Interviewer: Which surface does the binder cover? The target is archemetzincin from a Thermoprotei archaeon, possibly just one domain of it.

Target: MKYIRSNVMKSIEVSIEISEKIFQLRNEFLNKSRNQYLAEPIFYSLGKIINGYDRVLGIADIDAYSYGYNFIFGIAGYRIALVFLKRLRPEFWGEEHDKHKFLKRILKECLHELGHTFGLRHCRNPRCVMKFSNTIMDTDFKRAAFCINCSRRLEVSGIKVYSKIV

Starting nanobody: QVQLQESGGGLVQAGGSLRLSCAASGTLSSFAFVGWYRQAPGKERELVASIYRNLAPDYADSVKGRFTISRDNAKNTVYLQMNSLKPEDTAVYYCAVARGSESGDRLIYEYWGQGTQVTVSS

The predicted pose of the binder on its target:
């Protein structure tokens, strides 16, 4: 968590407070036939705890999906973002343990979903963190940085961007 | 397009009850999510009650046991029954609906009403 907080704050000008509050998942959110959690009800439940903050970023060590998708790495609305860790682990894909690769993937997904909460849509630039990831390889290919166009949109919204790609 | 209009707010003494209504101009049954939010002065909006598809209603801890959300798809109306009201329930109450993730972006987009004031005096 400290790594993610630090690197988000290096990329964009925001204040981050880490909450130690543990959010309990309801069994009804688990689709047993898929062995996956449905993301939307988890997302909405975070609306109950957003008071006092501009945005909430939830991080859950689960495998999740949304309707129409076999899985997702995250989901977002205007003030709430969720990142799901299970498929970001190298071990999930049969690779060896690699904490550095895992943390970089988490950072990219956190920046991506936070970008949505600031109004960004998906980007066509495959190196931009706002590029939609169909697979984990797409996540590995893009950088933990916003392209110049996405950075300009963040700055119009009042968010200063310190780290950009061209 | 959907438009939402809340009604039923007002001034009530602590311990009293109010029933909020939210009339939708579109087809309410097409929305997976319906919810009631509130915003007290100087605070951010918070979710107080919601229904997602056919799951059991979800409530903020501060209102659990006192508030009841319901939806009537035939009347295109969402309700919030508020019992045992407290001064800390004073806020503007908003109804909101969402279809789920938008195609392509997987972004949750909520449609909001204009809000109705609830004031609970001690």
């Amino acid at each position: 968590m400290k790594y993610i907080r630090s690197n988000v704050m290096k990329s964009i000008e925001v204040s981050i407070e880490i909450s130690e509050k543990i959010f309990q998942l309801r069994n009804e959110f688990l689709n047993k036939s898929r062995n996956q959690y449905l993301a939307e009800p988890i997302f909405y439940s975070l609306g109950k705890i957003i008071n006092g903050y501009d945005r909430v970023l939830g991080i859950a060590d689960i495998d999740a999906y949304s309707y129409g998708y076999n899985f997702i790495f995250g989901i977002a609305g205007y003030r709430i973002a969720l990142v799901f860790l299970k498929r970001l682990r190298p071990e999930f894909w049969g690779e060896e343990h690699d904490k550095h690769k895992f943390l970089k993937r988490i950072l990219k997904e956190c920046l991506h979903e936070l970008g949505h909460t600031f109004g960004l849509r998906h980007c066509r630039n495959p190196r931009c963190v706002m590029k939609f990831s169909n697979t984990i390889m797409d996540t590995d290919f893009k950088r933990a940085a916003f392209c110049i166009n996405c950075s300009r949109r963040l700055e119009v919204s009042g968010i200063k961007v310190y780290s950009k790609i061209v | 397009q959907v438009q939402l209009q809340e009604s039923g707010g007002g001034l009530v003494q602590a311990g009293g009850s109010l029933r909020l209504s939210c009339a939708a101009s579109g087809t309410l049954s097409s929305f997976a999510f319906v919810g009631w939010y509130r915003q007290a002065p100087g605070k951010e909006r918070e979710l107080v009650a919601s229904i997602y598809r056919n799951l059991a209603p979800d409530y903020a801890d501060s209102v659990k046991g006192r508030f009841t959300i319901s939806r009537d798809n035939a009347k295109n109306t969402v309700y919030l029954q508020m019992n045992s009201l407290k001064p800390e329930d004073t806020a503007v109450y908003y109804c909101a609906v969402a279809r789920g993730s938008e195609s392509g972006d997987r972004l949750i987009y909520e449609y909001w009403g204009q809000g109705t004031q609830v004031t609970v005096s001690s």

Designer: It spans the target helix carrying E40, F43, Y44 and K48, the strand from G74 to G77, helical H116 and nearby loops. Numbering is sequential along each chain, without an antibody scheme. Every structure and binding outcome here is computed, not measured. Each mutant is compared with the template, the best design so far.

Interviewer: What verdict would you give F33D?

Designer: Very unfavourable; predicted binding falls sharply. F33, in the binder's CDR1, rests against target Y44, and the mutant finds no reliable binding position. A small, charged aspartate is probably a poor partner for that aromatic ring.

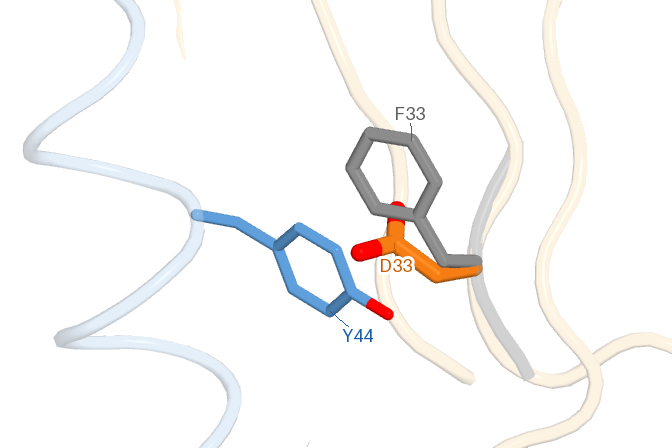
F33D beside target Y44, with the old side chain gray, the new one orange and target residues blue. Each close-up shows one of several predicted models, with close polar atoms joined by dashes; a bond that most other predictions lack is treated as absent in the text.

Interviewer: Judge Y52N with G100L: does binding drop?

Designer: Yes, steeply, in the prediction. Y52 in CDR2 covers target L38, E40, P41 and Y44, while G100 in CDR3 only grazes Y44. No convincing complex emerges. Losing the broad ring or crowding the glycine's position could each be responsible.

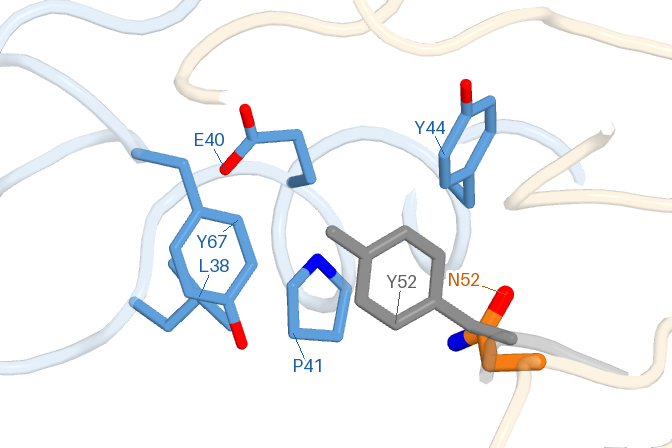
Y52N with target L38, E40, P41 and Y44.

Interviewer: Your best estimate for F33Y with E110F?

Designer: It strengthens binding, by this estimate, and becomes the template. Y33 still lies against target Y44. In CDR3, E110 hardly reached Y44, whereas F110 meets target F43, Y44 and Y78. The framework also adds contacts with target Y78 and N51, though binder E44 loses its salt bridge to R79. A ring plausibly suits this aromatic patch better than a charge, but the two substitutions aren't tested separately.

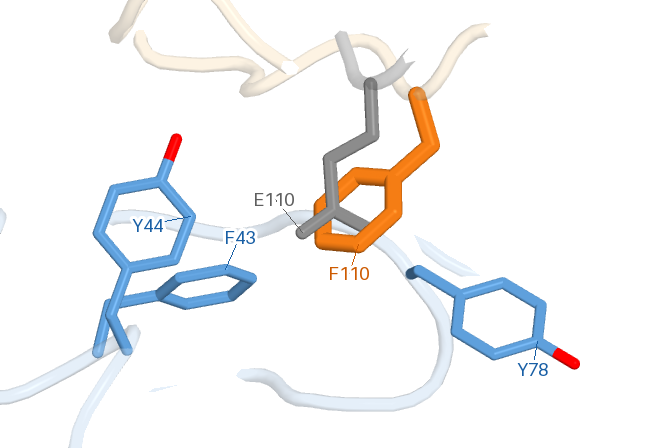
E110F with target F43, Y44 and Y78.

Interviewer: Weaker or stronger: the binder with Y52T and I108A?

Designer: Predicted to be much weaker. Y52 lies across the target helix, and I108 in CDR3 nestles against target F43, Y44 and I75, hydrogen-bonding backbone to backbone with A76. The mutant has no dependable pose. Both substitutions remove nonpolar surface, so either could matter.

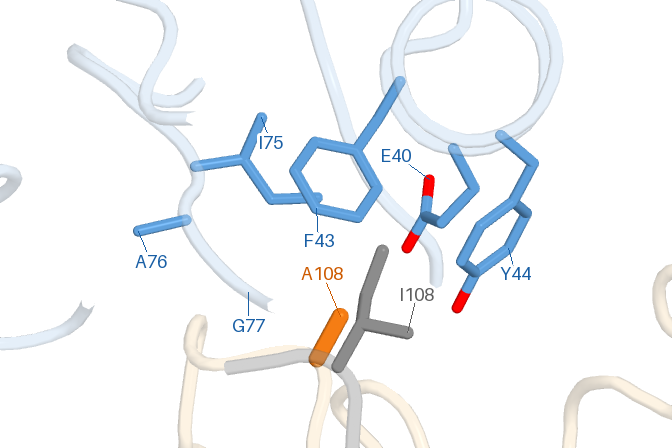
I108A with target F43, Y44, I75 and A76.

Interviewer: Consider Y33L. Does it raise, lower or preserve binding?

Designer: Preserves it, as modelled, so the template keeps Y33. Leucine still touches target Y44, although binder R53 loses a hydrogen bond to Y67. A sizeable nonpolar side chain seems sufficient here, with or without a ring.

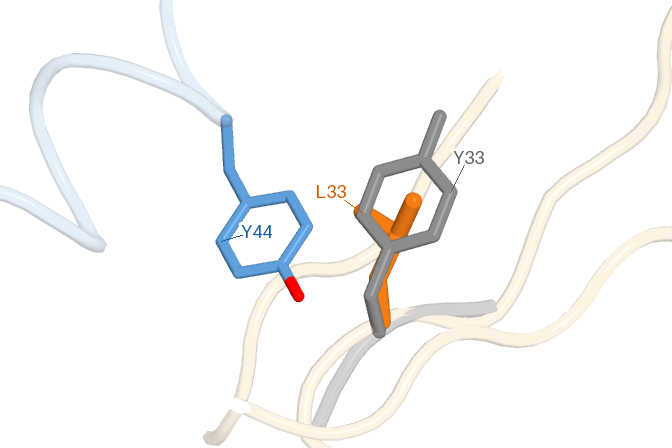
Y33L beside target Y44.

Interviewer: What is your verdict on L107A with Y109W?

Designer: Neutral; predicted binding is flat, and neither is kept. Shortening CDR3's residue 107 retains contact with target H116 but gives up A76. W109 rests on target G119 and R121, where tyrosine only brushed R121. The gain may offset the loss, or both may be unimportant.

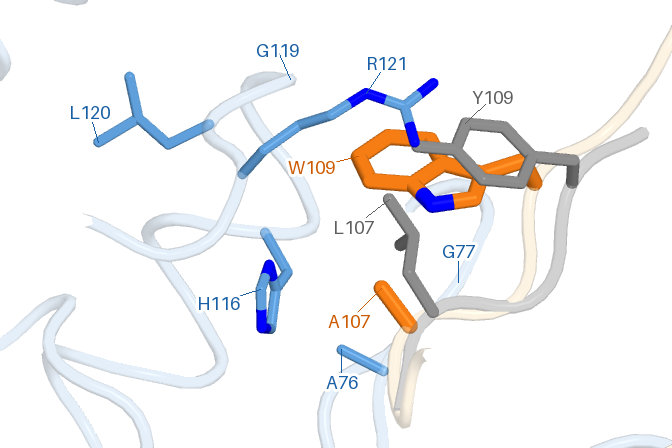
L107A and Y109W with target A76, H116, G119 and R121.

Interviewer: Does binding drop with I108M?

Designer: Yes, it is expected to drop. Methionine keeps isoleucine's contacts and also reaches target E40. However, binder S101 loses its hydrogen bond to E40, and L107 slips off target A76. The longer, flexible side chain may unsettle its neighbours.

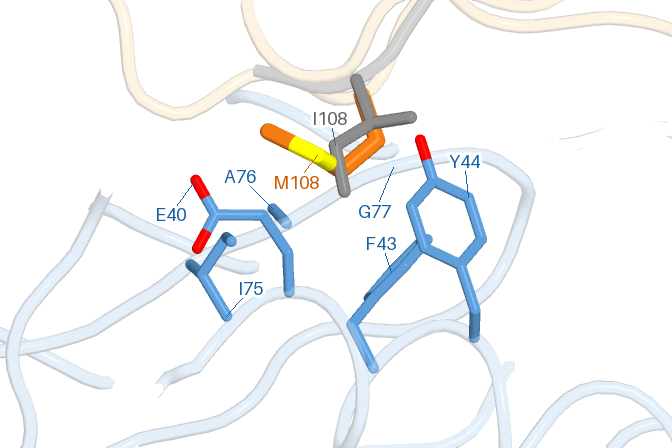
I108M with target E40, F43, Y44 and I75.

Interviewer: Would you estimate that I108Y strengthens, weakens or preserves binding?

Designer: Weakens it greatly, by this estimate. Isoleucine fits against target F43, Y44 and I75, but with tyrosine the binder cannot be placed with confidence. I infer that the space is too tight for a ring tipped with a hydroxyl.

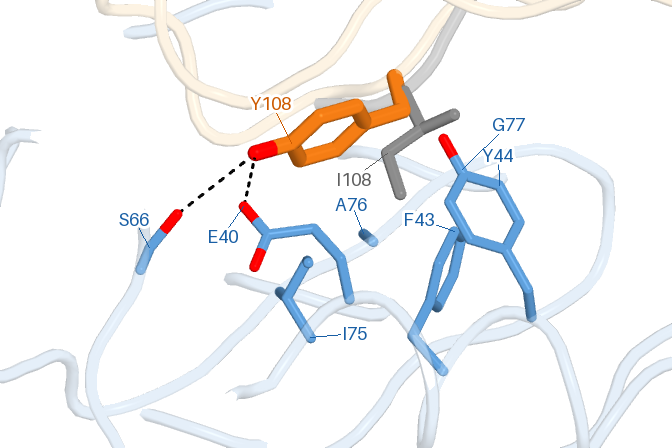
I108Y with target F43, Y44, I75 and A76.

Interviewer: Weaker or stronger with R53L and R106P?

Designer: Neither, in the prediction, so the template stands. In CDR2, R53 hydrogen-bonds to target Y67, while leucine finds no lasting partner. In CDR3, proline keeps arginine's contacts with target Y69, I72 and F132 but loses the backbone bond to A76. Binder D105 gains contacts with Y69 and H122, perhaps compensating. Neither positive charge looks essential.

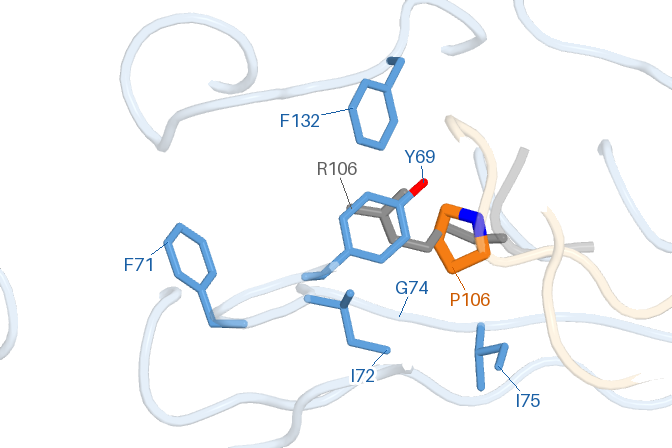
R106P with target Y69, I72 and F132.

Interviewer: Consider I108F. What happens to binding?

Designer: The prediction lowers it. Phenylalanine retains target F43, I75 and the A76 backbone bond, but trades Y44 for E40. Binder F110 also loses target F43, and R53 its bond to Y67. As with methionine and tyrosine, extra size seems to spoil the fit.

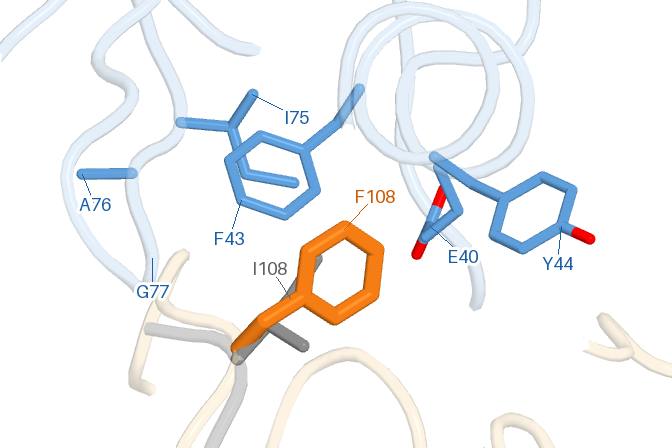
I108F with target E40, F43, Y44 and I75.

Interviewer: Your verdict on Y33V with D58E?

Designer: Unfavourable; computed binding goes down. V33 still touches target Y44. In CDR2, D58 only skimmed target S45, whereas E58 forms a salt bridge with R26, and binder L55 gains contact with E28. Those additions don't explain the decline. Valine may cover Y44 too thinly, but its effect isn't isolated.

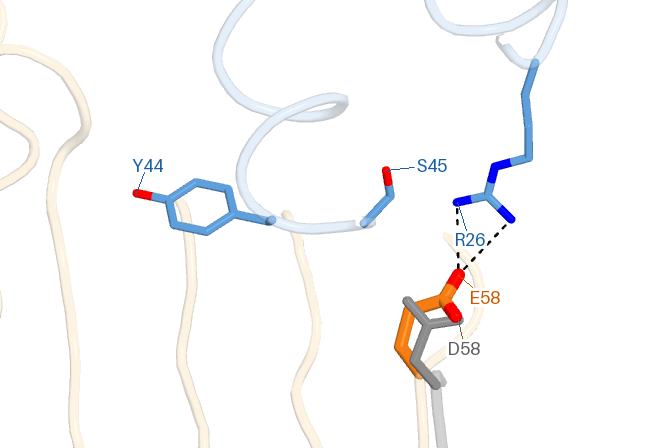
D58E with target R26, Y44 and S45.

Interviewer: Judge A98M with S101Y: does binding drop?

Designer: Yes, a large drop is predicted. In CDR3, A98 sits against target Y44, and S101 hydrogen-bonds to target E40 and S66. The mutant yields no trustworthy complex. Either larger side chain might obstruct this close approach, and tyrosine could hardly reproduce serine's bonding geometry.

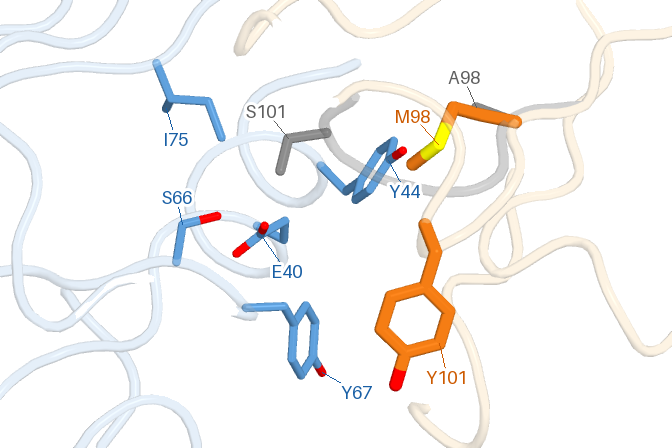
A98M and S101Y with target E40, Y44 and S66.

Interviewer: What is your best estimate for L107Y?

Designer: It strengthens binding, by this estimate, and joins the template. Tyrosine keeps leucine's contacts with target A76 and H116 and adds G77, while binder I108 gains E40. Glycine leaves the strand's backbone accessible, which probably suits a flat ring.

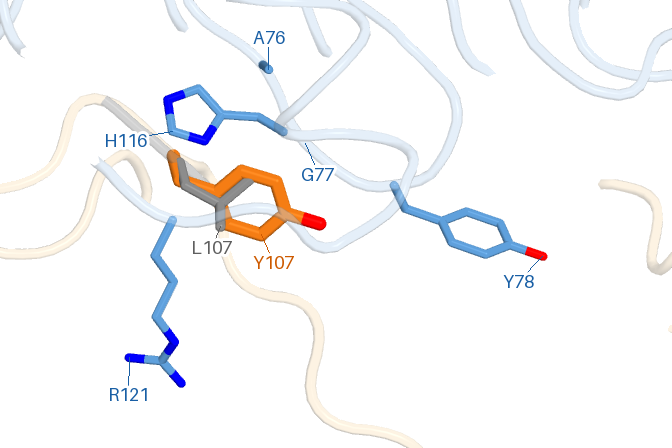
L107Y with target A76, G77 and H116.

Interviewer: Weaker or stronger with Y107S?

Designer: Far weaker, as modelled. Serine hydrogen-bonds to target H116 but loses the ring's packing against A76, G77 and H116. Binder R106 also loses its backbone bond to A76, and I108 its contact with E40. Despite new contacts from binder Y52 and R99, a small polar group apparently cannot replace the ring.

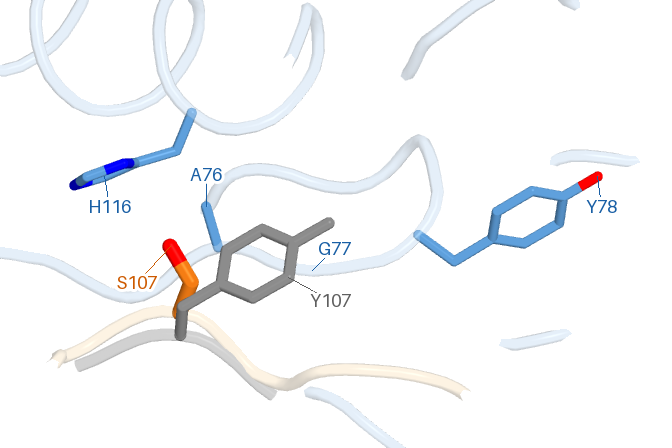
Y107S with target A76, G77 and H116.

Interviewer: Consider A32N with R106L. Do they raise, lower or preserve binding?

Designer: They raise predicted binding, and both enter the template. Residue 32 in CDR1 has no persistent target contact before or after. L106 keeps target Y69, I72 and the A76 backbone bond, but loses F132. Leucine may suit this greasy patch, yet the contacts don't explain the gain, and N32 could contribute indirectly.

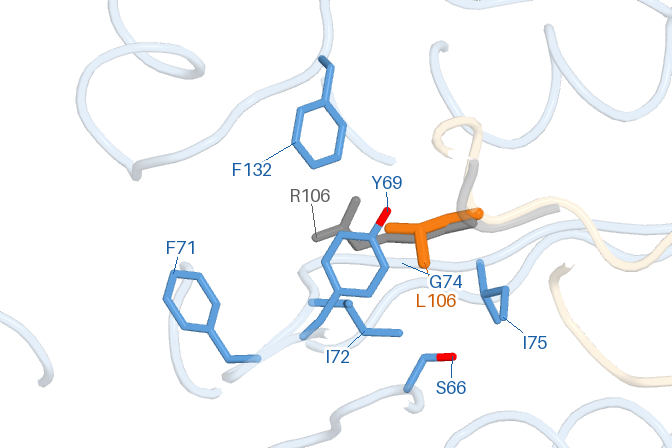
R106L with target Y69, I72 and F132.

Interviewer: What verdict would you give D58Y with Y107G?

Designer: Very unfavourable; predicted binding plunges. In this template, D58 forms a salt bridge with target K48, and Y107 covers A76, G77 and H116. The mutant removes both the charge and that ring, and has no credible pose. The serine result makes losing Y107 a likely cause, though D58Y may add to it.

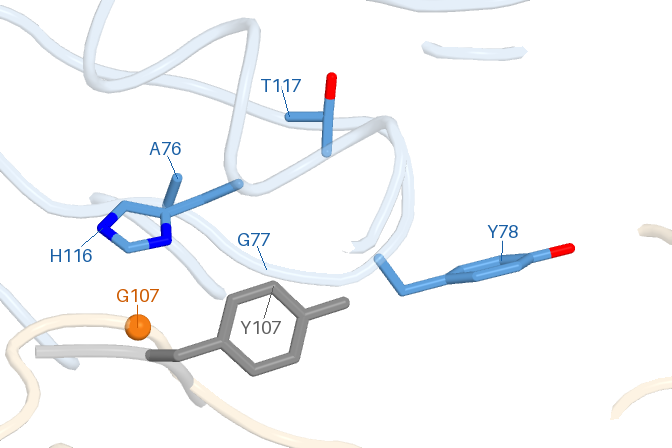
Y107G with target A76, G77 and H116.

Interviewer: Which design comes out best overall?

Designer: The one carrying A32N, F33Y, R106L, L107Y and E110F. Its interface is modelled with confidence, and its predicted binding is far better than the starting design's.

Final sequence: QVQLQESGGGLVQAGGSLRLSCAASGTLSSFNYVGWYRQAPGKERELVASIYRNLAPDYADSVKGRFTISRDNAKNTVYLQMNSLKPEDTAVYYCAVARGSESGDLYIYFYWGQGTQVTVSS

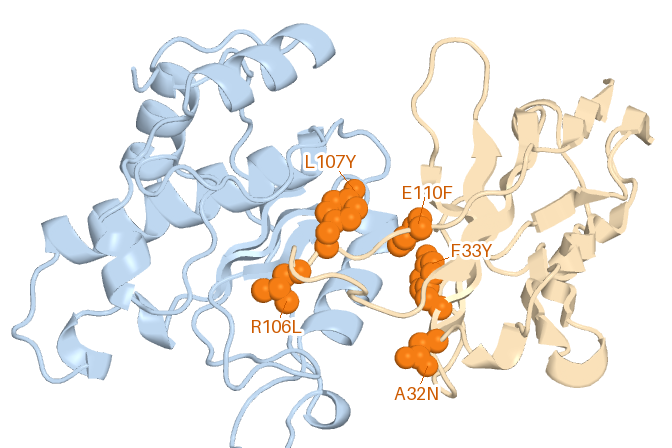
The final complex, with the target pale blue, the binder pale orange and side chains that differ from the start as orange spheres.

Interviewer: What does this target want from a binder?

Designer: The predictions favour nonpolar cover around target F43 and Y44, with CDR3 bonded to the strand backbone at A76. The clearest preferences are compact, branched isoleucine at binder position 108, tyrosine at 107 against G77 and H116, and a ring or leucine at 33. The best design also has phenylalanine at 110 and leucine at 106, though each arrives with another substitution.

They also favour keeping binder Y52 on the helix, small residues at 98, 100 and 101, and D58 near target K48, all on evidence from paired substitutions. Avoid aspartate at 33, serine at 107, and methionine or rings at 108. An extra hydrogen bond or salt bridge does not by itself improve predicted binding; how well the side chains fit seems to matter more.